The starting design was a 63-residue minibinder that rested its first helix and the beginning of its third against a DUF4129 domain-containing protein from Halomonadaceae. The effects described here, structures and outcomes alike, came from computer prediction and may differ from real binding.

Target sequence: MGLFDNFKKKRAIKGYIEKLPNVLVNDYGRQEYYTQLQVRRSIERAGLNSQHQHYALAMYTNHPEFIAYQSEIHENFSYEELREEVGGAYFSGSTDFNCSSVIAASASFGGDSSSIDCSGGGGDGGSN

Starting binder sequence: NFYLKEKLKKMIDRAKDIDPEFKKFEDIDPEIKEKLEIVLSENPNINASQFYKAYKEIKKKLQ

On the binder's first helix, D13 and D17 faced the target's arginines, R41 and R45, while R14 paired with the target's D27. Binder residues R14, D17, I18, N47, A48 and S49 surrounded the target's Y28, and the binder's P20 leaned on the target's L37.

The first candidate carried K23->P/S49->T. K23 lay in a loop with no lasting target contact. S49, on the third helix, rested against the target's Y28 and hydrogen bonded to its backbone and to Q31. With these changes, the binder was predicted to hold the target more firmly, and this became the best design so far.

T49 kept both contacts with Y28 but lacked the bond to Q31, and P23 stayed clear of the target. Threonine retains the hydroxyl while adding a methyl group, and proline can stiffen a loop, so either might have helped.

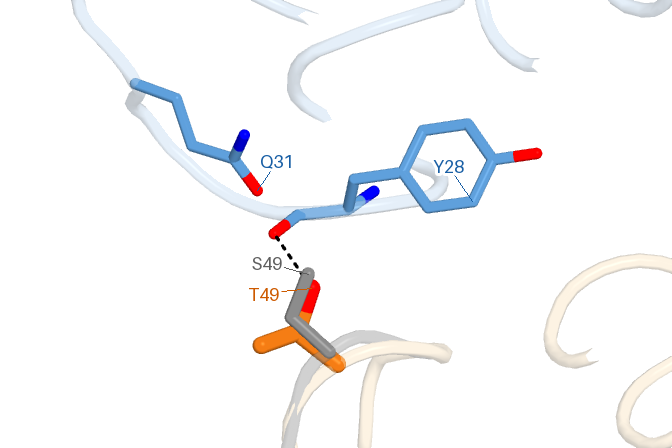
S49->T beside target Y28 and Q31, with the old side chain gray, the new one orange and target residues blue. Here and below, any dashes link polar atoms that lie close in one sampled model; the text counts only contacts that most of the models share.

Next came R14->Y/I18->T/A48->F. R14 had a salt bridge to the target's D27 and touched Y28 and R45. I18 lay against Y28 and Q38, while A48 touched Y28 and bonded to D27 backbone to backbone. This binder was predicted to fall far short of the best design so far. No reliable pose emerged, so there were no new contacts to read. A phenyl ring may have been too large where alanine had approached so closely.

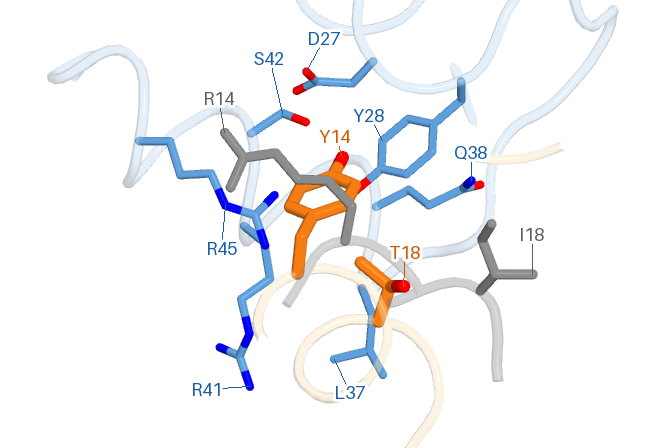
R14->Y/I18->T overlaid on the earlier pose, with target residues including D27, Y28, Q38 and R45.

R14->Q/I18->V/N47->H altered the same two helix positions along with N47, a loop residue resting on the target's Y28. The prediction was a much poorer binder, whose position was uncertain. Losing a salt bridge while shortening a hydrophobic side chain could have loosened the fit, though the three effects could not be separated.

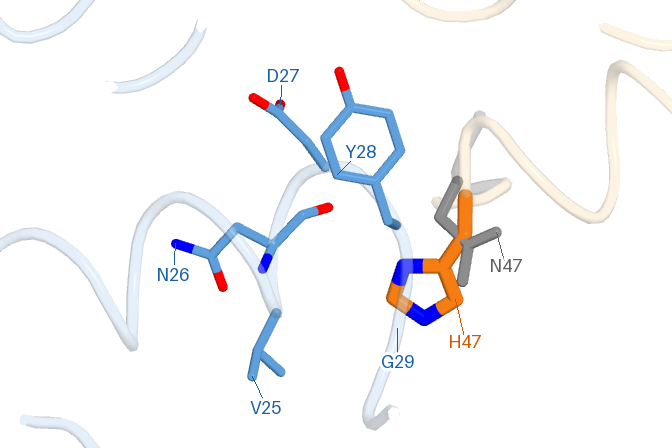
N47->H overlaid on the earlier pose, near target V25 through G29.

I18->L/N47->T replaced two side chains that touched the target's Y28 with others of similar size. The substitutions sharply reduced predicted affinity and left no trustworthy pose. Leucine is as hydrophobic as isoleucine but branches farther out, and threonine branches earlier than asparagine, so shape may have mattered.

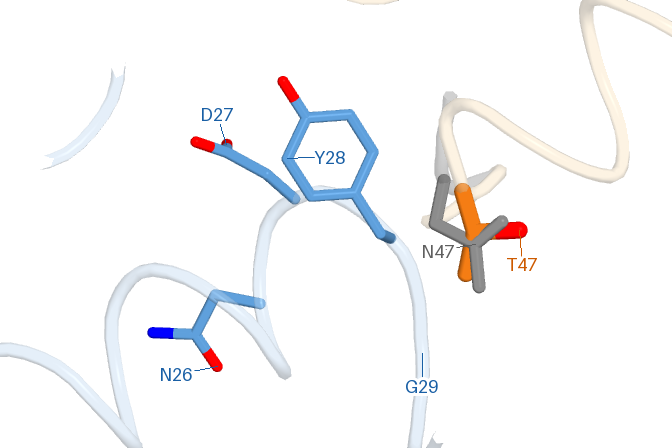
N47->T overlaid on the earlier pose, near target N26, D27, Y28 and G29.

R14->Y/K16->H/T49->Q changed the partner of the target's D27, a first-helix lysine that only grazed L37, and the threonine bonded to the backbone of Y28. Here, modelled binding got much worse, and the binder could not be placed reliably. Glutamine's polar group sits farther out than threonine's hydroxyl and might have missed that backbone, but tyrosine at position 14 was also a suspect.

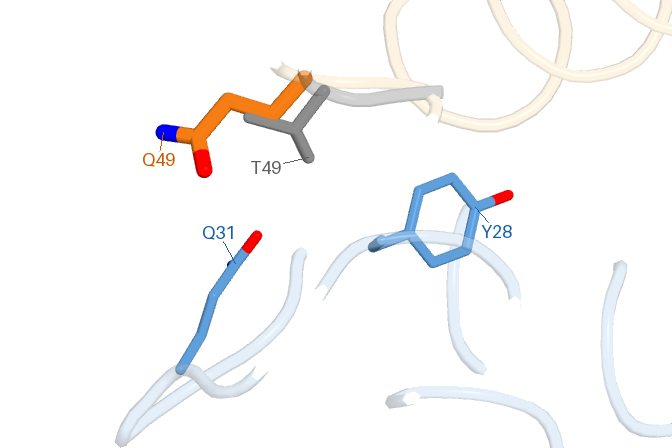
T49->Q overlaid on the earlier pose, beside target Y28 and Q31.

D13->M/R14->V/I18->Y removed the binder's salt bridges from D13 to the target's R45 and from R14 to D27, and enlarged the residue lying against Y28 and Q38. With these changes, the binder was expected to grip far less firmly. Its pose was unresolved, but methionine and valine plausibly made poor neighbors for charged groups that need polar partners.

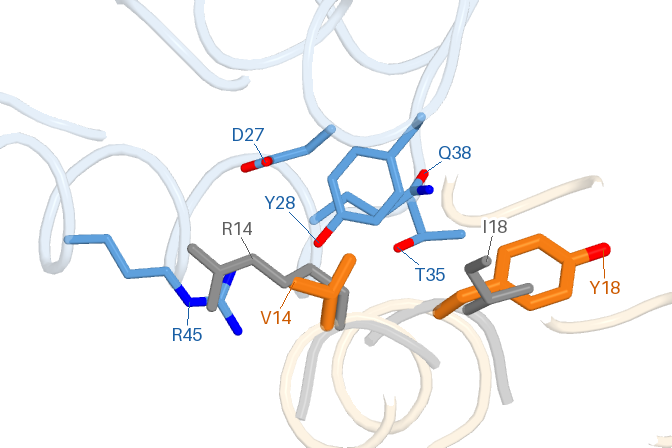
R14->V/I18->Y overlaid on the earlier pose, with target D27, Y28, T35, Q38 and R45.

D13->N/R14->K/D17->S changed the partners of the target's R45 and D27, together with the well-connected D17. That aspartate formed salt bridges with the target's R41 and R45, hydrogen bonded to Y28, made a backbone hydrogen bond with T35, and touched L37 and Q38. The candidate greatly underperformed the best design so far in predicted binding and had no dependable pose. Removing two negative charges opposite a pair of arginines was a likely cause.

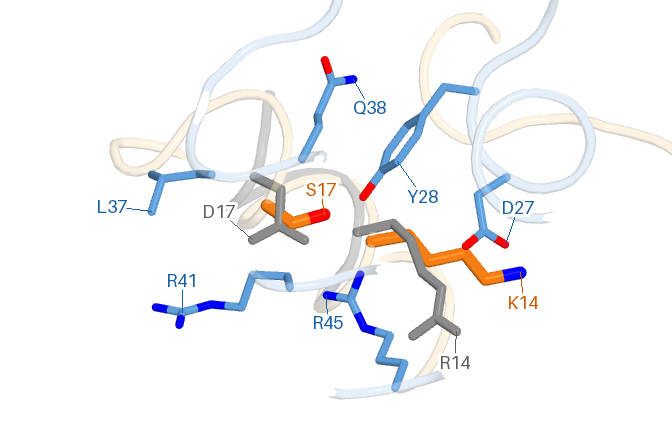
D17->S/R14->K overlaid on the earlier pose, with target residues including D27, Y28, R41 and R45.

D17->P/N47->Q/A48->G replaced that same aspartate and two residues on the target's Y28, including the alanine bonded to D27. The computed result was a far weaker binder with no settled placement. Proline cannot pair with arginine, glycine offers no methyl group for packing, and both tend to destabilize helices, so several explanations were open.

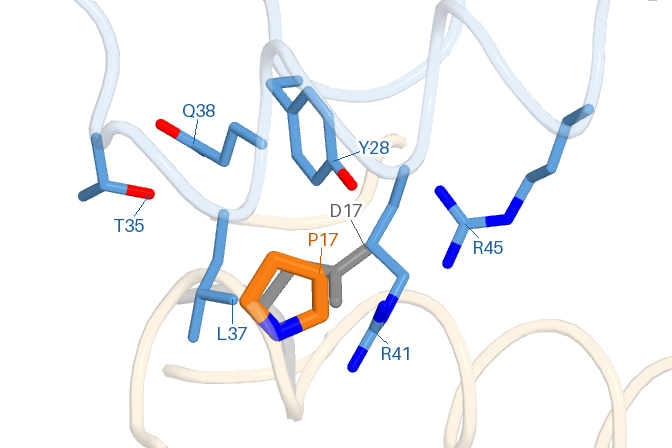
D17->P overlaid on the earlier pose, with target residues including Y28, T35, R41 and R45.

D17->E/P20->M lengthened the acid facing the target's arginines and replaced the loop proline that touched L37. The substitutions lowered predicted affinity by a wide margin, and the pose was doubtful. Since the charge was preserved, the extra methylene may have misplaced the carboxylate, or the loop may have needed proline's rigidity.

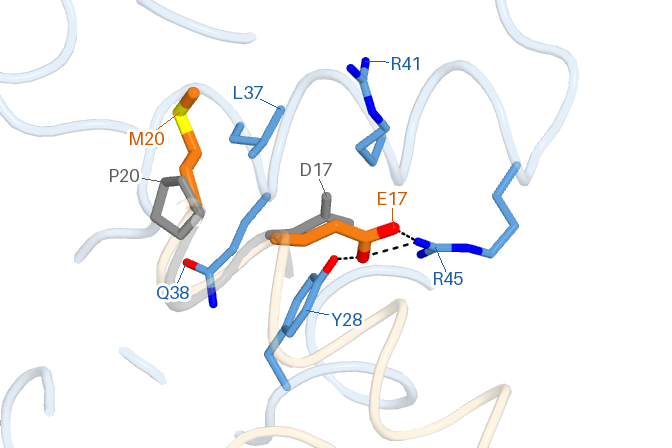
D17->E/P20->M with target Y28, L37, Q38, R41 and R45.

D13->N/N47->H neutralized an aspartate paired with the target's R45 and put a ring where asparagine had touched Y28. For this pair, modelled binding became much worse.

This time the contacts could be read. H47 lay against the target's Y28 and G29 and gained a hydrogen bond to the backbone of Y28, whereas N13 lost steady contact with the target. The missing salt bridge probably outweighed the gains, although histidine could have carried its own cost. An added hydrogen bond did not guarantee a better prediction.

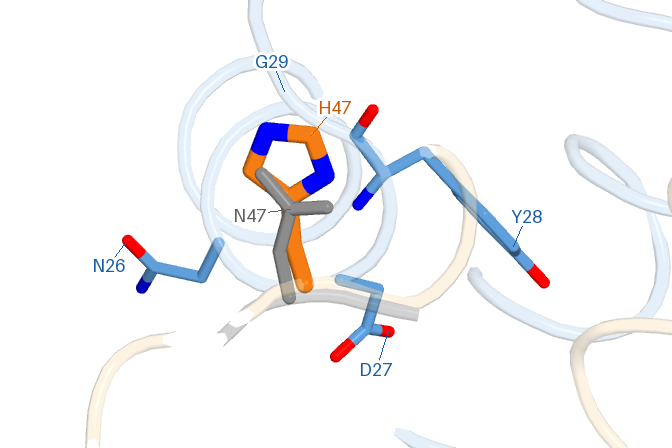
N47->H near target N26, D27, Y28 and G29.

R14->S/K16->R/I18->W shortened the partner of the target's D27, kept a positive charge at the edge of L37, and enlarged the isoleucine against Y28 and Q38. With these changes, the predicted hold was far weaker, and no credible pose was found. Serine may have been too short to reach D27, and tryptophan too bulky for isoleucine's space.

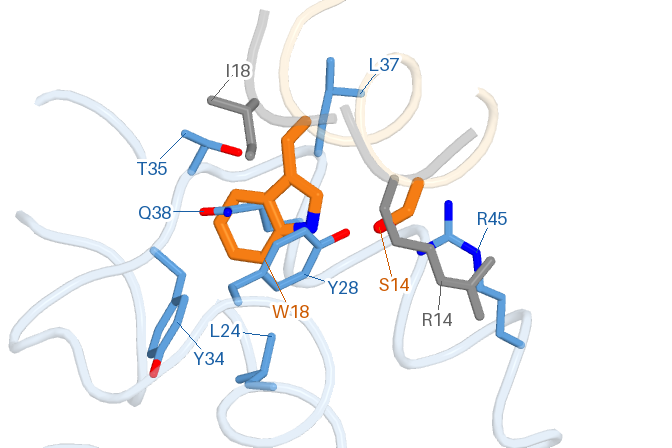
I18->W/R14->S overlaid on the earlier pose, with target residues including Y28, L37, Q38 and R45.

In N1->S/R14->H/K24->S, the binder's N1 and K24 were loop residues with no persistent target contact. R14 paired with the target's D27 and touched Y28, but also brought its positive charge close to R45. This binder outperformed the best design so far in predicted binding and took its place, carrying P23 and T49 forward.

H14 hydrogen bonded to the target's D27 and packed against D27, Y28 and R45. Histidine is usually neutral, so it plausibly eased repulsion from R45 while preserving a polar link and a close fit. Neither serine engaged the target, though indirect effects remained possible. Glutamine and tyrosine could also offer neutral hydrogen bonds, but they had been tried only alongside other interface changes.

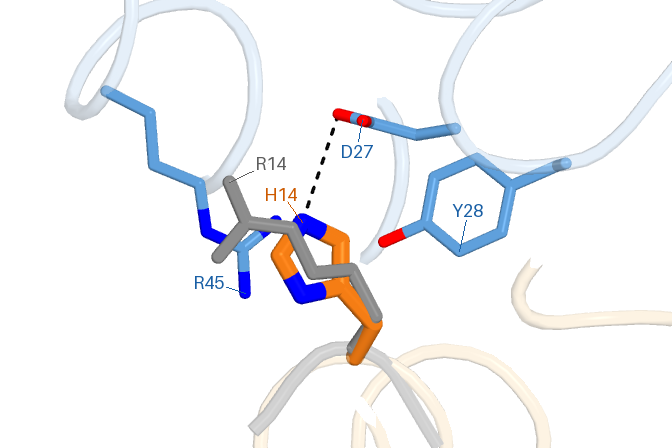
R14->H with target D27, Y28 and R45.

D17->E/I18->L was made on this new background, where D17 retained its network around the target's arginines and I18 touched only Y28. The prediction was a much poorer binder without a reliable pose. Both changes preserved chemical character, which again suggested that reach and branching mattered, though neither was isolated.

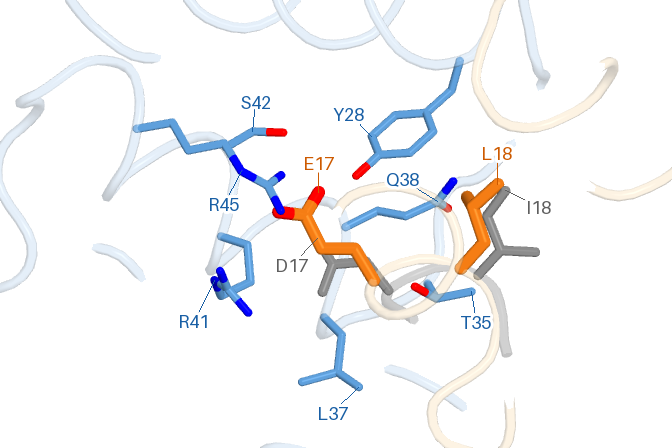
D17->E/I18->L overlaid on the earlier pose, with target residues including Y28, Q38, R41 and R45.

I18->E/A48->R put charges at two nonpolar positions on the target's Y28, one of which also made the backbone bond to D27. The substitutions cut predicted affinity steeply and left the placement uncertain. Burying charges beside the ring could have been costly, and arginine may not have fitted in alanine's place.

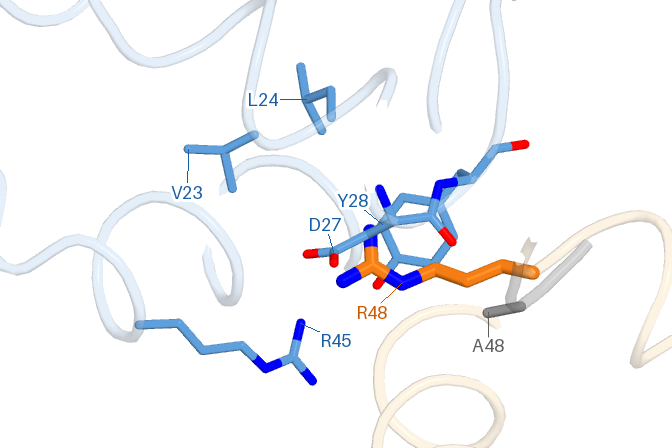
A48->R overlaid on the earlier pose, with target V23, L24, D27, Y28 and R45.

K16->M/I18->R/A48->L changed the lysine brushing the target's L37 and the same two neighbors of Y28. Here, computed binding dropped heavily, with no convincing pose. Arginine brought positive charge toward an already basic helix, and leucine may have crowded the close backbone approach at position 48.

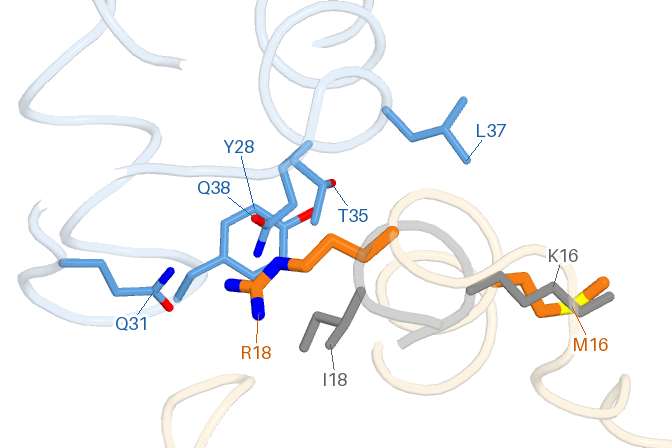
I18->R/K16->M overlaid on the earlier pose, with target Y28, Q31, T35, L37 and Q38.

D13->W/N47->W replaced an aspartate that now bridged both R41 and R45 of the target, and the asparagine on Y28. With two tryptophans, the binder was predicted to hold on far less firmly, and its pose was unclear. Tryptophan can stack on arginine, but here it probably could not make up for the lost charge, and its bulk may have interfered at either site.

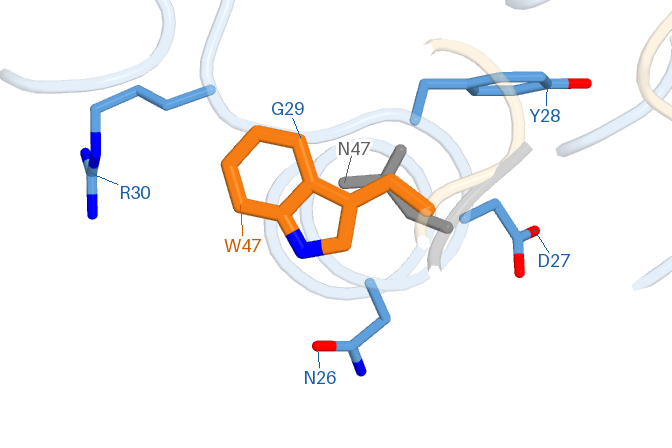
N47->W overlaid on the earlier pose, near target N26 through R30.

The best design overall therefore carried N1->S/R14->H/K23->P/K24->S/S49->T. It was predicted to bind much better than the start, with a confidently modelled interface in which T49 also hydrogen bonded to the target's Q31.

Final binder sequence: SFYLKEKLKKMIDHAKDIDPEFPSFEDIDPEIKEKLEIVLSENPNINATQFYKAYKEIKKKLQ

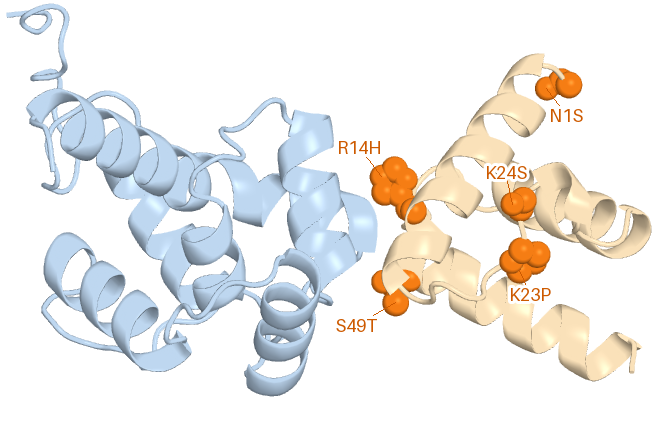
The final complex, with the target pale blue, the binder pale orange and side chains that differ from the start as orange spheres.

The predictions favored a binder that met the target's R41 and R45 with aspartates at positions 13 and 17, and enclosed Y28 with I18, N47 and a small A48, whose backbone bonded to D27. They also favored histidine at 14, between the target's D27 and R45, and a short hydroxyl side chain at 49 to reach the backbone of Y28.

Designs that removed either acid, lengthened D17, or put bulk or charge at 18 or 48 all had much weaker predicted binding, as did every design that replaced I18 or N47. Because changes always came in groups, these preferences remained inferences, but they pointed toward keeping the acids and the exact fit around Y28, and avoiding positive charge beside R45.